Scientist: The target is an archaeal BppU N-terminal domain-containing protein: MKDIEFKLNSTDIHPNSEIKGTITVSYPGRYDGVVINTQILDSNEHITYKSYNGKTISNNVARLFINKDVMIDDKAEFTAVIKFEPTQEYEVKFRASIIEQHKEIESQIIFAKYSN

The starting nanobody, numbered sequentially along its chain, is: QVQLVESGGGLVQAGGSLRLSCAASGSISSLRFMGWYRQAPGKQRELVAAIMSLGSTLYGDFVKGRFTISRGNAKNTVYLQMNSLSVEDTAVYYCAAGLPGVSIDSPKYWGQGTQVTVSS

Predicted structure:
Amino acid sequence: MKDIEFKLNSTDIHPNSEIKGTITVSYPGRYDGVVINTQILDSNEHITYKSYNGKTISNNVARLFINKDVMIDDKAEFTAVIKFEPTQEYEVKFRASIIEQHKEIESQIIFAKYSN
Amino acid sequence: QVQLVESGGGLVQAGGSLRLSCAASGSISSLRFMGWYRQAPGKQRELVAAIMSLGSTLYGDFVKGRFTISRGNAKNTVYLQMNSLSVEDTAVYYCAAGLPGVSIDSPKYWGQGTQVTVSS
Repeated sequence: MKDIEFKLNSTDIHPNSEIKGTITVSYPGRYDGVVINTQILDSNEHITYKSYNGKTISNNVARLFINKDVMIDDKAEFTAVIKFEPTQEYEVKFRASIIEQHKEIESQIIFAKYSN
Repeated sequence: QVQLVESGGGLVQAGGSLRLSCAASGSISSLRFMGWYRQAPGKQRELVAAIMSLGSTLYGDFVKGRFTISRGNAKNTVYLQMNSLSVEDTAVYYCAAGLPGVSIDSPKYWGQGTQVTVSS
């Protein structure tokens, strides 16, 4: 049984459409927070993270760290968009991980598709 | 409903090769991935390899380049080519698959499994 539950609101992603992810941690030990690492395969472009746990951001990078200090009831959430104009179908790899002292305790991976 | 049927397991000497096949049938057009998982006695089931609907692949760390997952032309069959086998690869190998939104770590549909035994 996994100590991390990761869900996306949709796995068919279109330009500028909102992506919402939720991560629930049931790991009984100490941890620092969660990381979402998102790779758009066959592309040099990055996802743009728009918010996490009610905080507005604009981070055009692969990695988002959400500190446990903002995770009420061990829950994290984020929103994001992908902005570039797709020239093909792209596979998008979302990896959500529980982190302690820069080490991954456990992770879950969901693949989505990005296209027009 | 999706049905998965494995074949190709058996006994092989260390250093040898096997090719596993998995045929999928039923409502397969919406599967996001298919893959191979294994379970040795007394151990937890672990990812061996997965292939996504667009062709991207993911391998368990222990594979170290020895195994290759591929998909047949009709996309309802996946193969696992296993080379340089060692006794540590002895396990039941399962074909599995998932719909969109299902984690690679927790596939929804499972085959019955095929035994691979590597002798020294």

Colleague: The structures and binding effects here are all model predictions, so experiments might show something different.

Scientist: The first step changes the binder's glycine 55 to threonine in CDR2, where the glycine just grazes the target's Glu91. Does that favour binding or disfavour it?

Colleague: It is predicted to disfavour it strongly. The variant cannot be placed reliably on the target, so contacts offer no explanation. The loop may need a backbone shape that is easy for glycine and hard for a beta-branched residue.

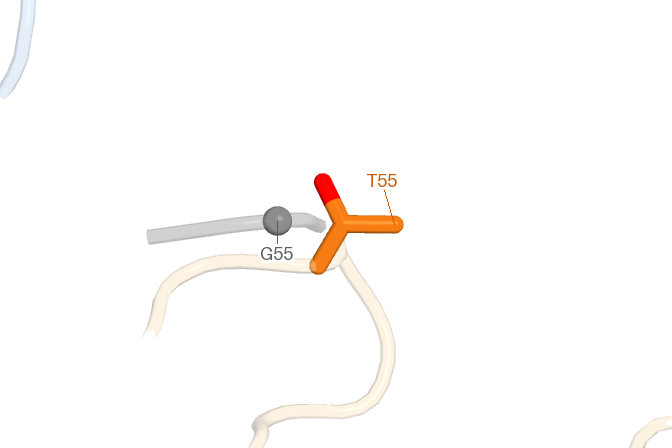
Glycine 55 to threonine, with the old residue gray and the new one orange; target residues, blue in close-ups, are too distant to appear here. The close-ups each come from a single predicted structure, whose polar contacts are dashed; the text counts only contacts that most of the models share.

Scientist: The binder's Leu58 rests against target Ile109, and its Asp105 in CDR3 forms a salt bridge with target Lys2. Does it bind better with leucine 58 to asparagine and aspartate 105 to alanine?

Colleague: No, much worse in the prediction, with no dependable pose. Alanine cannot keep the salt bridge, which may contribute, but the effects of the two edits cannot be separated.

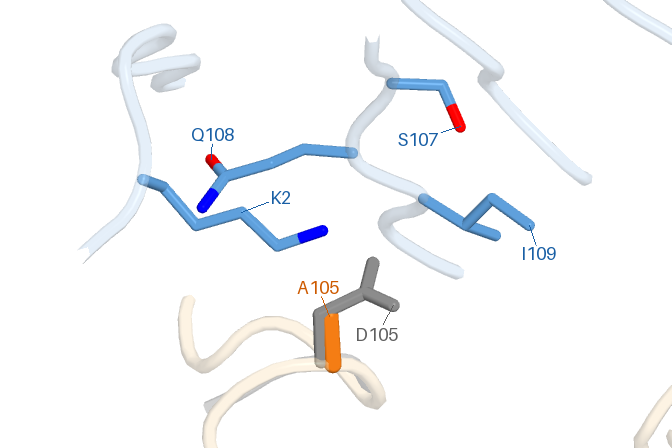
Aspartate 105 to alanine, overlaid on the parent's pose near target Lys2, Gln108 and Ile109.

Scientist: In CDR2, Ser53 hydrogen-bonds to target Lys113, while Leu54 lies against target Glu89, Glu91 and Lys113, its backbone bonding to Glu91. Is serine 53 to lysine with leucine 54 to arginine an improvement or a regression?

Colleague: A large regression in predicted binding, and the pose is uncertain. Two long, positive side chains might crowd this patch or repel the target's Lys113, despite the nearby glutamates.

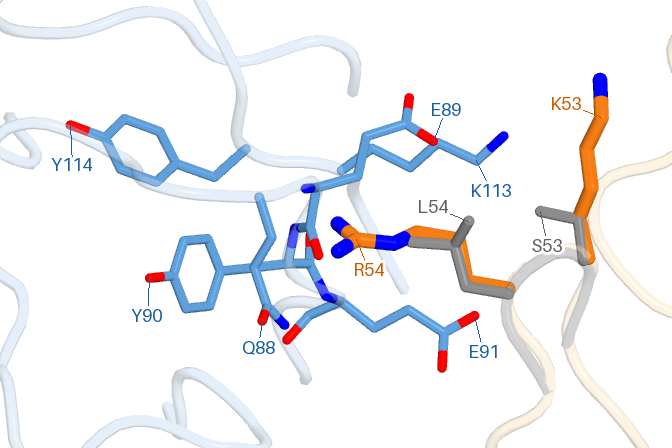
Serine 53 to lysine and leucine 54 to arginine, overlaid on the parent's pose near target Glu89, Glu91 and Lys113.

Scientist: Arg32 in CDR1 forms a salt bridge with the target's Asp12, hydrogen-bonds to Thr11 and the Phe111 backbone, and leans on the similarly charged Lys113. Does arginine 32 to methionine, together with leucine 54 to serine, favour binding or disfavour it?

Colleague: The pair is computed to disfavour it heavily, and no trustworthy complex emerges. Methionine lacks arginine's charge and serine lacks leucine's packing surface, so either loss could be responsible.

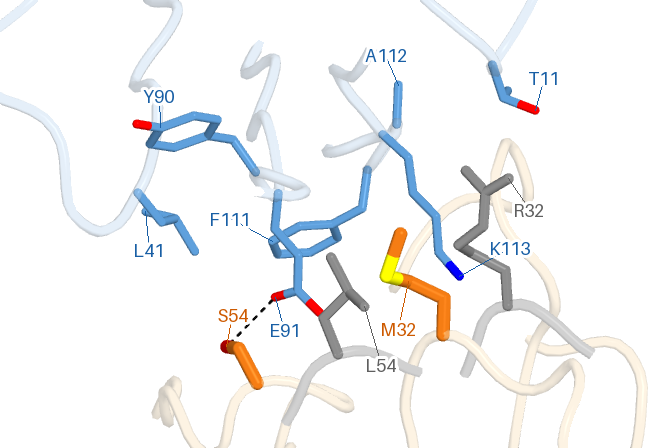
Arginine 32 to methionine and leucine 54 to serine, with target Thr11, Glu91, Phe111 and Lys113.

Scientist: Does the nanobody bind better with just arginine 32 to glutamine, replacing that partner of target Asp12?

Colleague: No, it is predicted to bind worse. Gln32 rests on target Phe111 but makes none of arginine's polar links. The binder's Ser53 gains a backbone hydrogen bond to target Glu91, apparently too little to compensate.

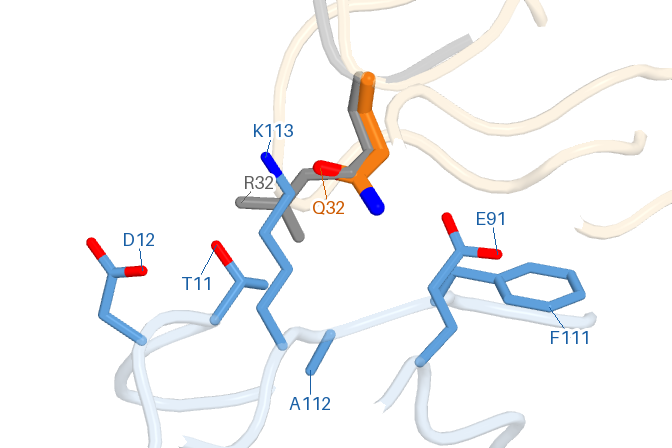
Arginine 32 to glutamine, with target Thr11, Asp12, Glu91 and Phe111.

Scientist: Ile104 in CDR3 pairs backbone to backbone with target Ile109 and nestles against Ile109 and Phe111. Is isoleucine 104 to arginine, plus leucine 54 to histidine beside target Glu91, an improvement or a regression?

Colleague: A severe regression in modelled binding, without a reliable pose. Both edits put bulky polar groups where aliphatic side chains fit, a plausible cost that cannot be assigned to either alone.

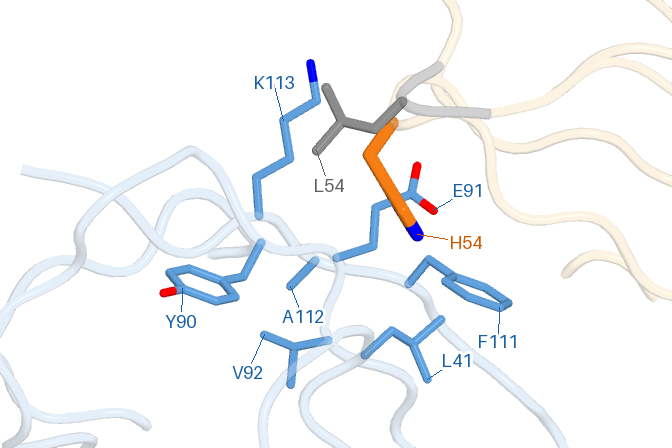
Leucine 54 to histidine, overlaid on the parent's pose near target Tyr90, Glu91 and Lys113.

Scientist: At that same contact with target Ile109 and Phe111, does isoleucine 104 to asparagine favour binding or disfavour it?

Colleague: Neither, it seems from the prediction, so the parent sequence stays. Asn104 hydrogen-bonds to the target's Phe111 backbone, and binder Ser56 now touches that residue too. The isoleucine's contacts go, as do hydrogen bonds from binder Arg32, Leu54 and Ser103 to target Phe111, Glu91 and Ile109, respectively. Gains and losses may roughly cancel.

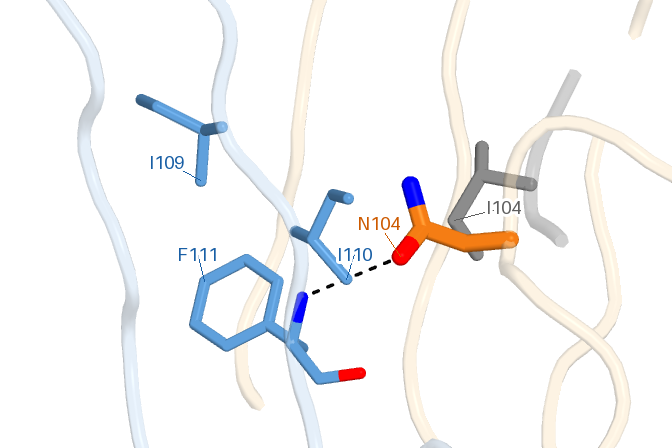
Isoleucine 104 to asparagine, with the parent overlaid on the new pose near target Ile109, Ile110 and Phe111.

Scientist: Back in CDR2, where Leu58 meets target Ile109, is leucine 58 to glutamate an improvement or a regression?

Colleague: An improvement in predicted binding, and this becomes the parent sequence. Glu58 forms a salt bridge with the target's Lys93. Pairing with that positive charge seems to be worth more than leucine's hydrophobic contact.

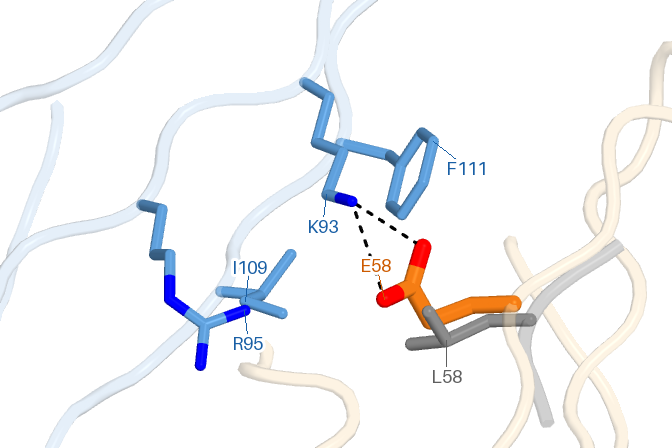
Leucine 58 to glutamate, with target Lys93, Arg95, Ile109 and Phe111.

Scientist: Does this new parent bind better with arginine 32 to leucine, where the arginine links to target Thr11, Asp12 and Phe111?

Colleague: No, it is expected to bind far worse, and its placement is unresolved. Leucine's side chain offers neither charge nor hydrogen bonds, which probably makes it a poor match for this polar patch.

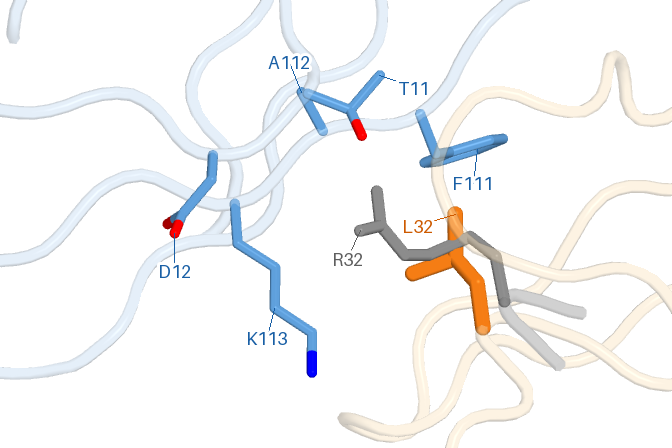
Arginine 32 to leucine, with target Thr11, Asp12, Phe111 and Lys113.

Scientist: The binder's Leu54 sits against target Glu89, Glu91 and Lys113. Does leucine 54 to isoleucine favour binding or disfavour it?

Colleague: It sharply disfavours predicted binding, leaving no credible pose. The two residues are equal in size and similarly hydrophobic, so shape is the likely issue. Branching next to the backbone may distort the loop or spoil its fit.

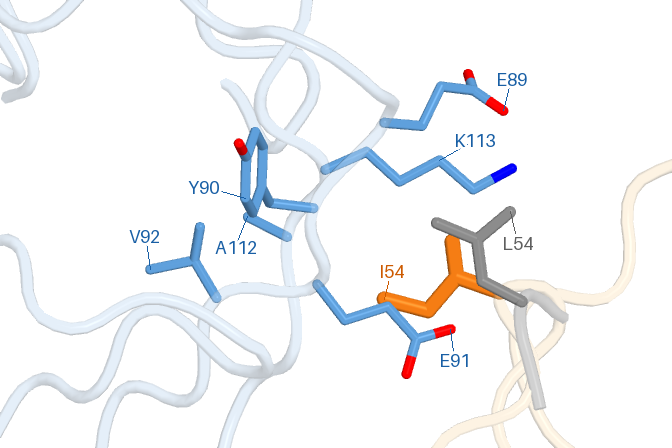
Leucine 54 to isoleucine, overlaid on the parent's pose near target Glu89, Tyr90, Glu91 and Lys113.

Scientist: The binder's Gly55 only brushes target Glu91, and Val102 in CDR3 hardly reaches target Ile109. Is binding better with glycine 55 to asparagine and valine 102 to glutamine?

Colleague: Yes, better by the prediction, and both edits join the parent sequence. Asn55 still only skims target Glu91, as Gln102 does target Ile109 and Ile110, so contacts do not explain the gain. Asparagine adopts glycine-like turn shapes more readily than threonine, which could be why it is tolerated, but neither edit can take the credit alone.

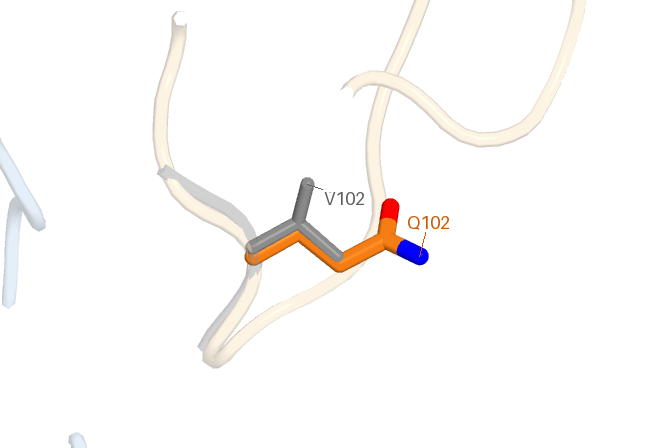
Valine 102 to glutamine, with no target residue near enough to be drawn.

Scientist: In CDR3, Ser103 touches target Gln108 and hydrogen-bonds to the Ile109 backbone, while Asp105 pairs with target Lys2. Is serine 103 to methionine with aspartate 105 to serine an improvement or a regression?

Colleague: A major regression in computed binding, with no convincing placement. Methionine may be too large beside the target strand, or losing the negative charge facing target Lys2 may matter. This step cannot distinguish the two.

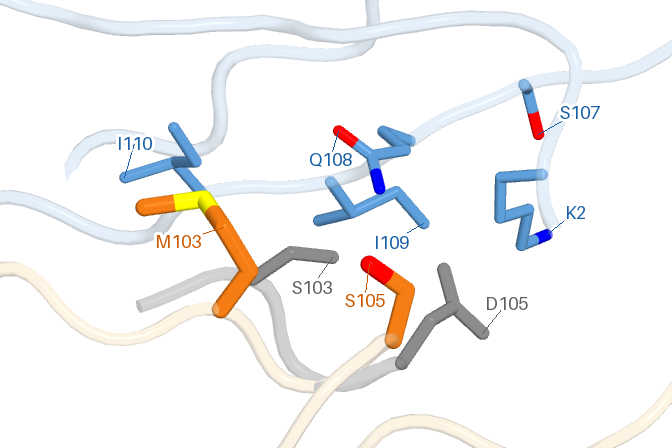
Serine 103 to methionine and aspartate 105 to serine, overlaid on the parent's pose near target Lys2, Gln108 and Ile109.

Scientist: Met52 in CDR2 lies against the target's Glu91 and Phe111. Does methionine 52 to leucine favour binding or disfavour it?

Colleague: It is predicted to disfavour it greatly. Leu52 touches the same residues, but the binder's Ser56 loses its backbone and side-chain hydrogen bonds to target Glu91. Branched leucine may displace the loop where flexible methionine lets it settle.

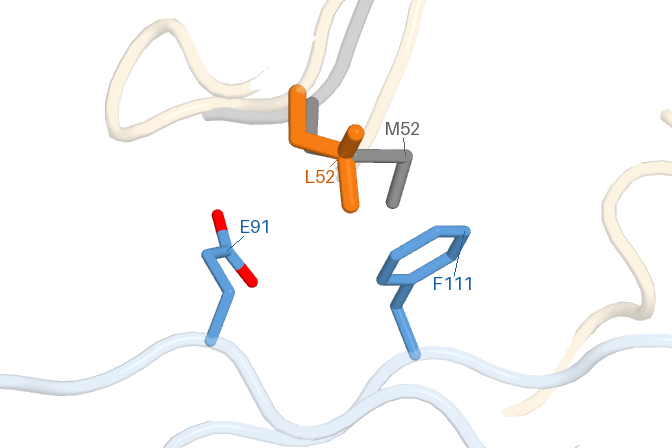
Methionine 52 to leucine, with target Glu91 and Phe111.

Scientist: Next to it, the binder's Ser53 hydrogen-bonds to target Lys113. Does the nanobody bind better with serine 53 to arginine?

Colleague: No, far worse, as modelled. Arg53 loses that bond and makes only glancing contact with target Glu91. The binder's Arg32 also loses its hold on the target's Thr11 backbone and Lys113. A large positive residue here seems to disturb its neighbours as well.

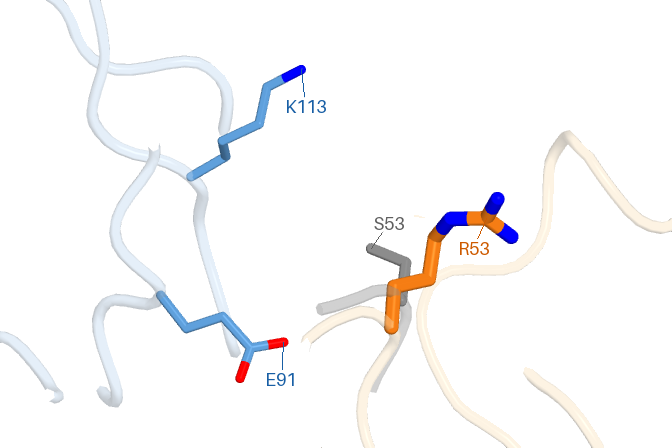
Serine 53 to arginine, with target Glu91 and Lys113.

Scientist: Ser56 in CDR2 holds target Glu91 through its backbone and its hydroxyl. Is serine 56 to tyrosine an improvement or a regression?

Colleague: A steep regression in predicted binding. Tyr56 lies against the target's Leu41 and Glu91 and hydrogen-bonds to Asp42, but the bonds to Glu91 are gone. Serine's short reach probably lets hydroxyl and backbone grip the same carboxylate, which tyrosine's new contacts do not make up for.

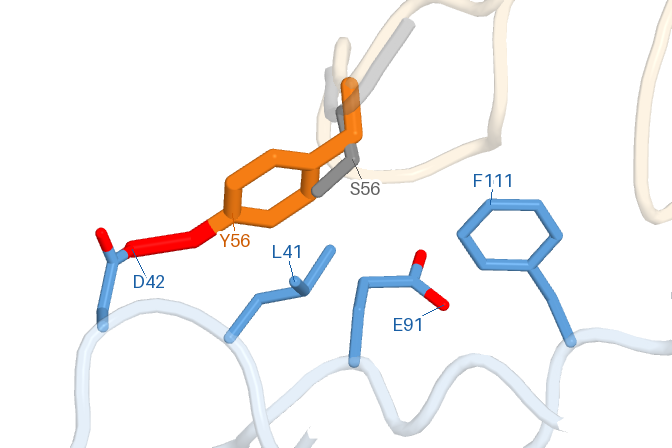
Serine 56 to tyrosine, with target Leu41, Asp42, Glu91 and Phe111.

Scientist: The binder's Ile104 still pairs with the target's Ile109 backbone and touches Ile109 and Phe111. Does isoleucine 104 to leucine favour binding or disfavour it?

Colleague: It favours predicted binding and is carried forward. Leu104 keeps those contacts, while the binder's Gly101 gains a backbone hydrogen bond to target Thr11 and its Ser103 loses the bond to target Ile109. Moving the branch away from the backbone may let CDR3 sit more comfortably.

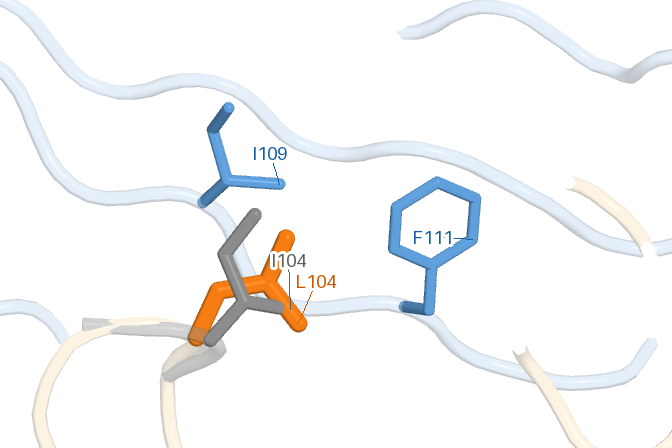
Isoleucine 104 to leucine, with target Ile109 and Phe111.

Scientist: With Leu104 in the parent sequence, is binding better with methionine 52 to leucine, at the contact with target Glu91 and Phe111?

Colleague: No, the prediction is again much worse. Leu52 keeps the packing, but binder Ser56 lets go of target Glu91, and binder Gly101 loses its bond to target Thr11. The repeat suggests that methionine helps position other residues.

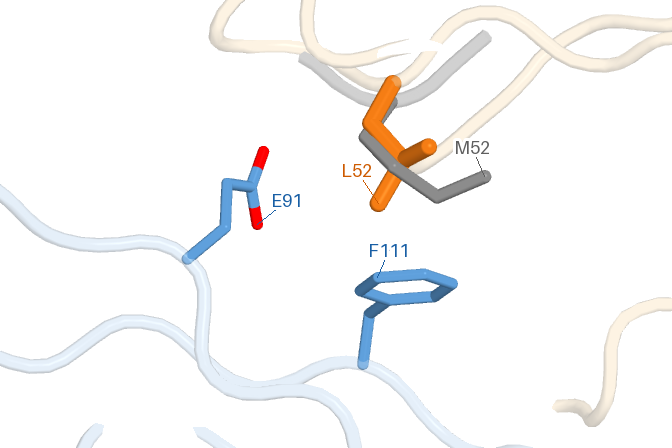
Methionine 52 to leucine, beside target Glu91 and Phe111.

Scientist: In this parent, Arg32 engages the target's Thr11, Asp12, Phe111 and Lys113. Is arginine 32 to leucine an improvement or a regression here?

Colleague: A large regression in expected binding. Leu32 scarcely reaches target Phe111 and Lys113. The binder's Glu58 gains a salt bridge with target Arg95, but that appears no substitute for arginine's polar network.

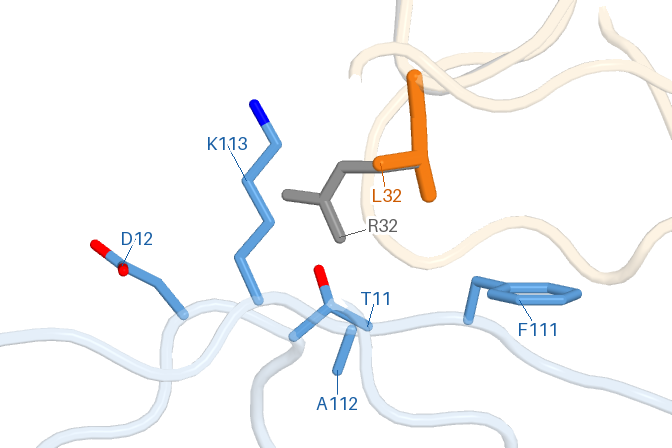
Arginine 32 to leucine, beside target Thr11, Asp12, Phe111 and Lys113.

Scientist: The binder's Ser103 now simply rests against target Gln108. Does the nanobody bind better with serine 103 to alanine?

Colleague: Yes, it is predicted to bind better, and the edit is kept. Ala103 retains the contact with target Gln108. Since the serine no longer bonds to the target, removing its hydroxyl may avoid the cost of partly burying an unpaired polar group.

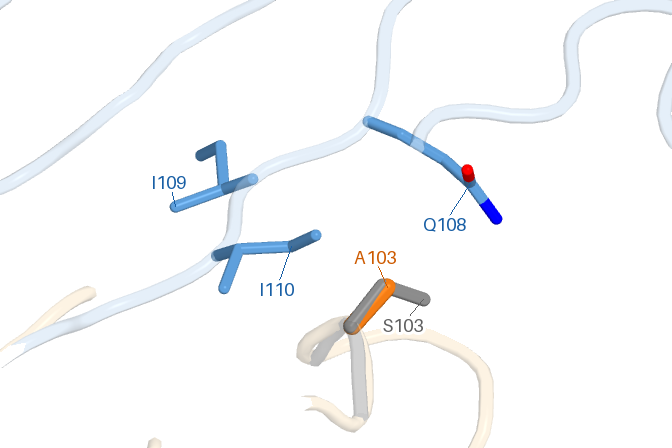
Serine 103 to alanine, with target Gln108, Ile109 and Ile110.

Scientist: Which design comes out best overall?

Colleague: The one combining glycine 55 to asparagine, leucine 58 to glutamate, valine 102 to glutamine, serine 103 to alanine and isoleucine 104 to leucine. Its predicted binding is far better than the starting design's, and its interface is modelled with confidence.

Its sequence is: QVQLVESGGGLVQAGGSLRLSCAASGSISSLRFMGWYRQAPGKQRELVAAIMSLNSTEYGDFVKGRFTISRGNAKNTVYLQMNSLSVEDTAVYYCAAGLPGQALDSPKYWGQGTQVTVSS

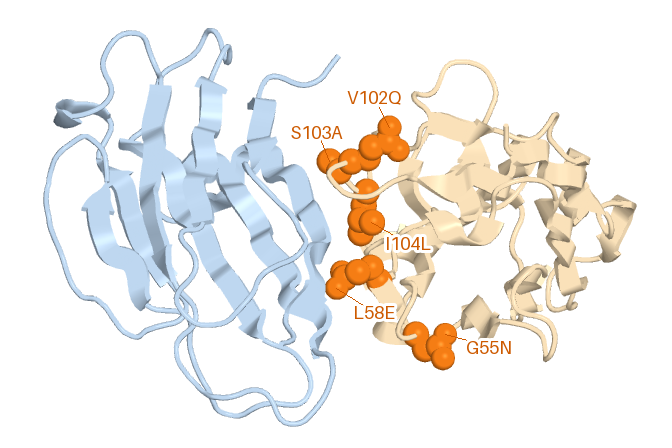
The whole final complex, with the target pale blue, the binder pale orange and the side chains that differ from the start as orange spheres.

Scientist: So what does this target want from a binder?

Colleague: The predictions favour packing against the target's strand residues Ile109 and Phe111, with matched charges around them: binder Arg32 to target Asp12, binder Glu58 to target Lys93, and probably binder Asp105 to target Lys2, though that aspartate is never edited alone. In CDR2 they favour flexible Met52, leucine at 54 and small serines at 53 and 56, all gathered around target Glu91. In CDR3 they favour a small alanine at 103 and leucine at 104, whose backbone pairs with the target strand. The binder's Asn55 and Gln102 are supported only as a pair.

They disfavour uncharged replacements for the binder's Arg32, bulky residues at 53 or 56, leucine at 52, and beta-branching at 54 or 55. Even a conservative swap can carry a large predicted cost in the loop that holds the target's Glu91.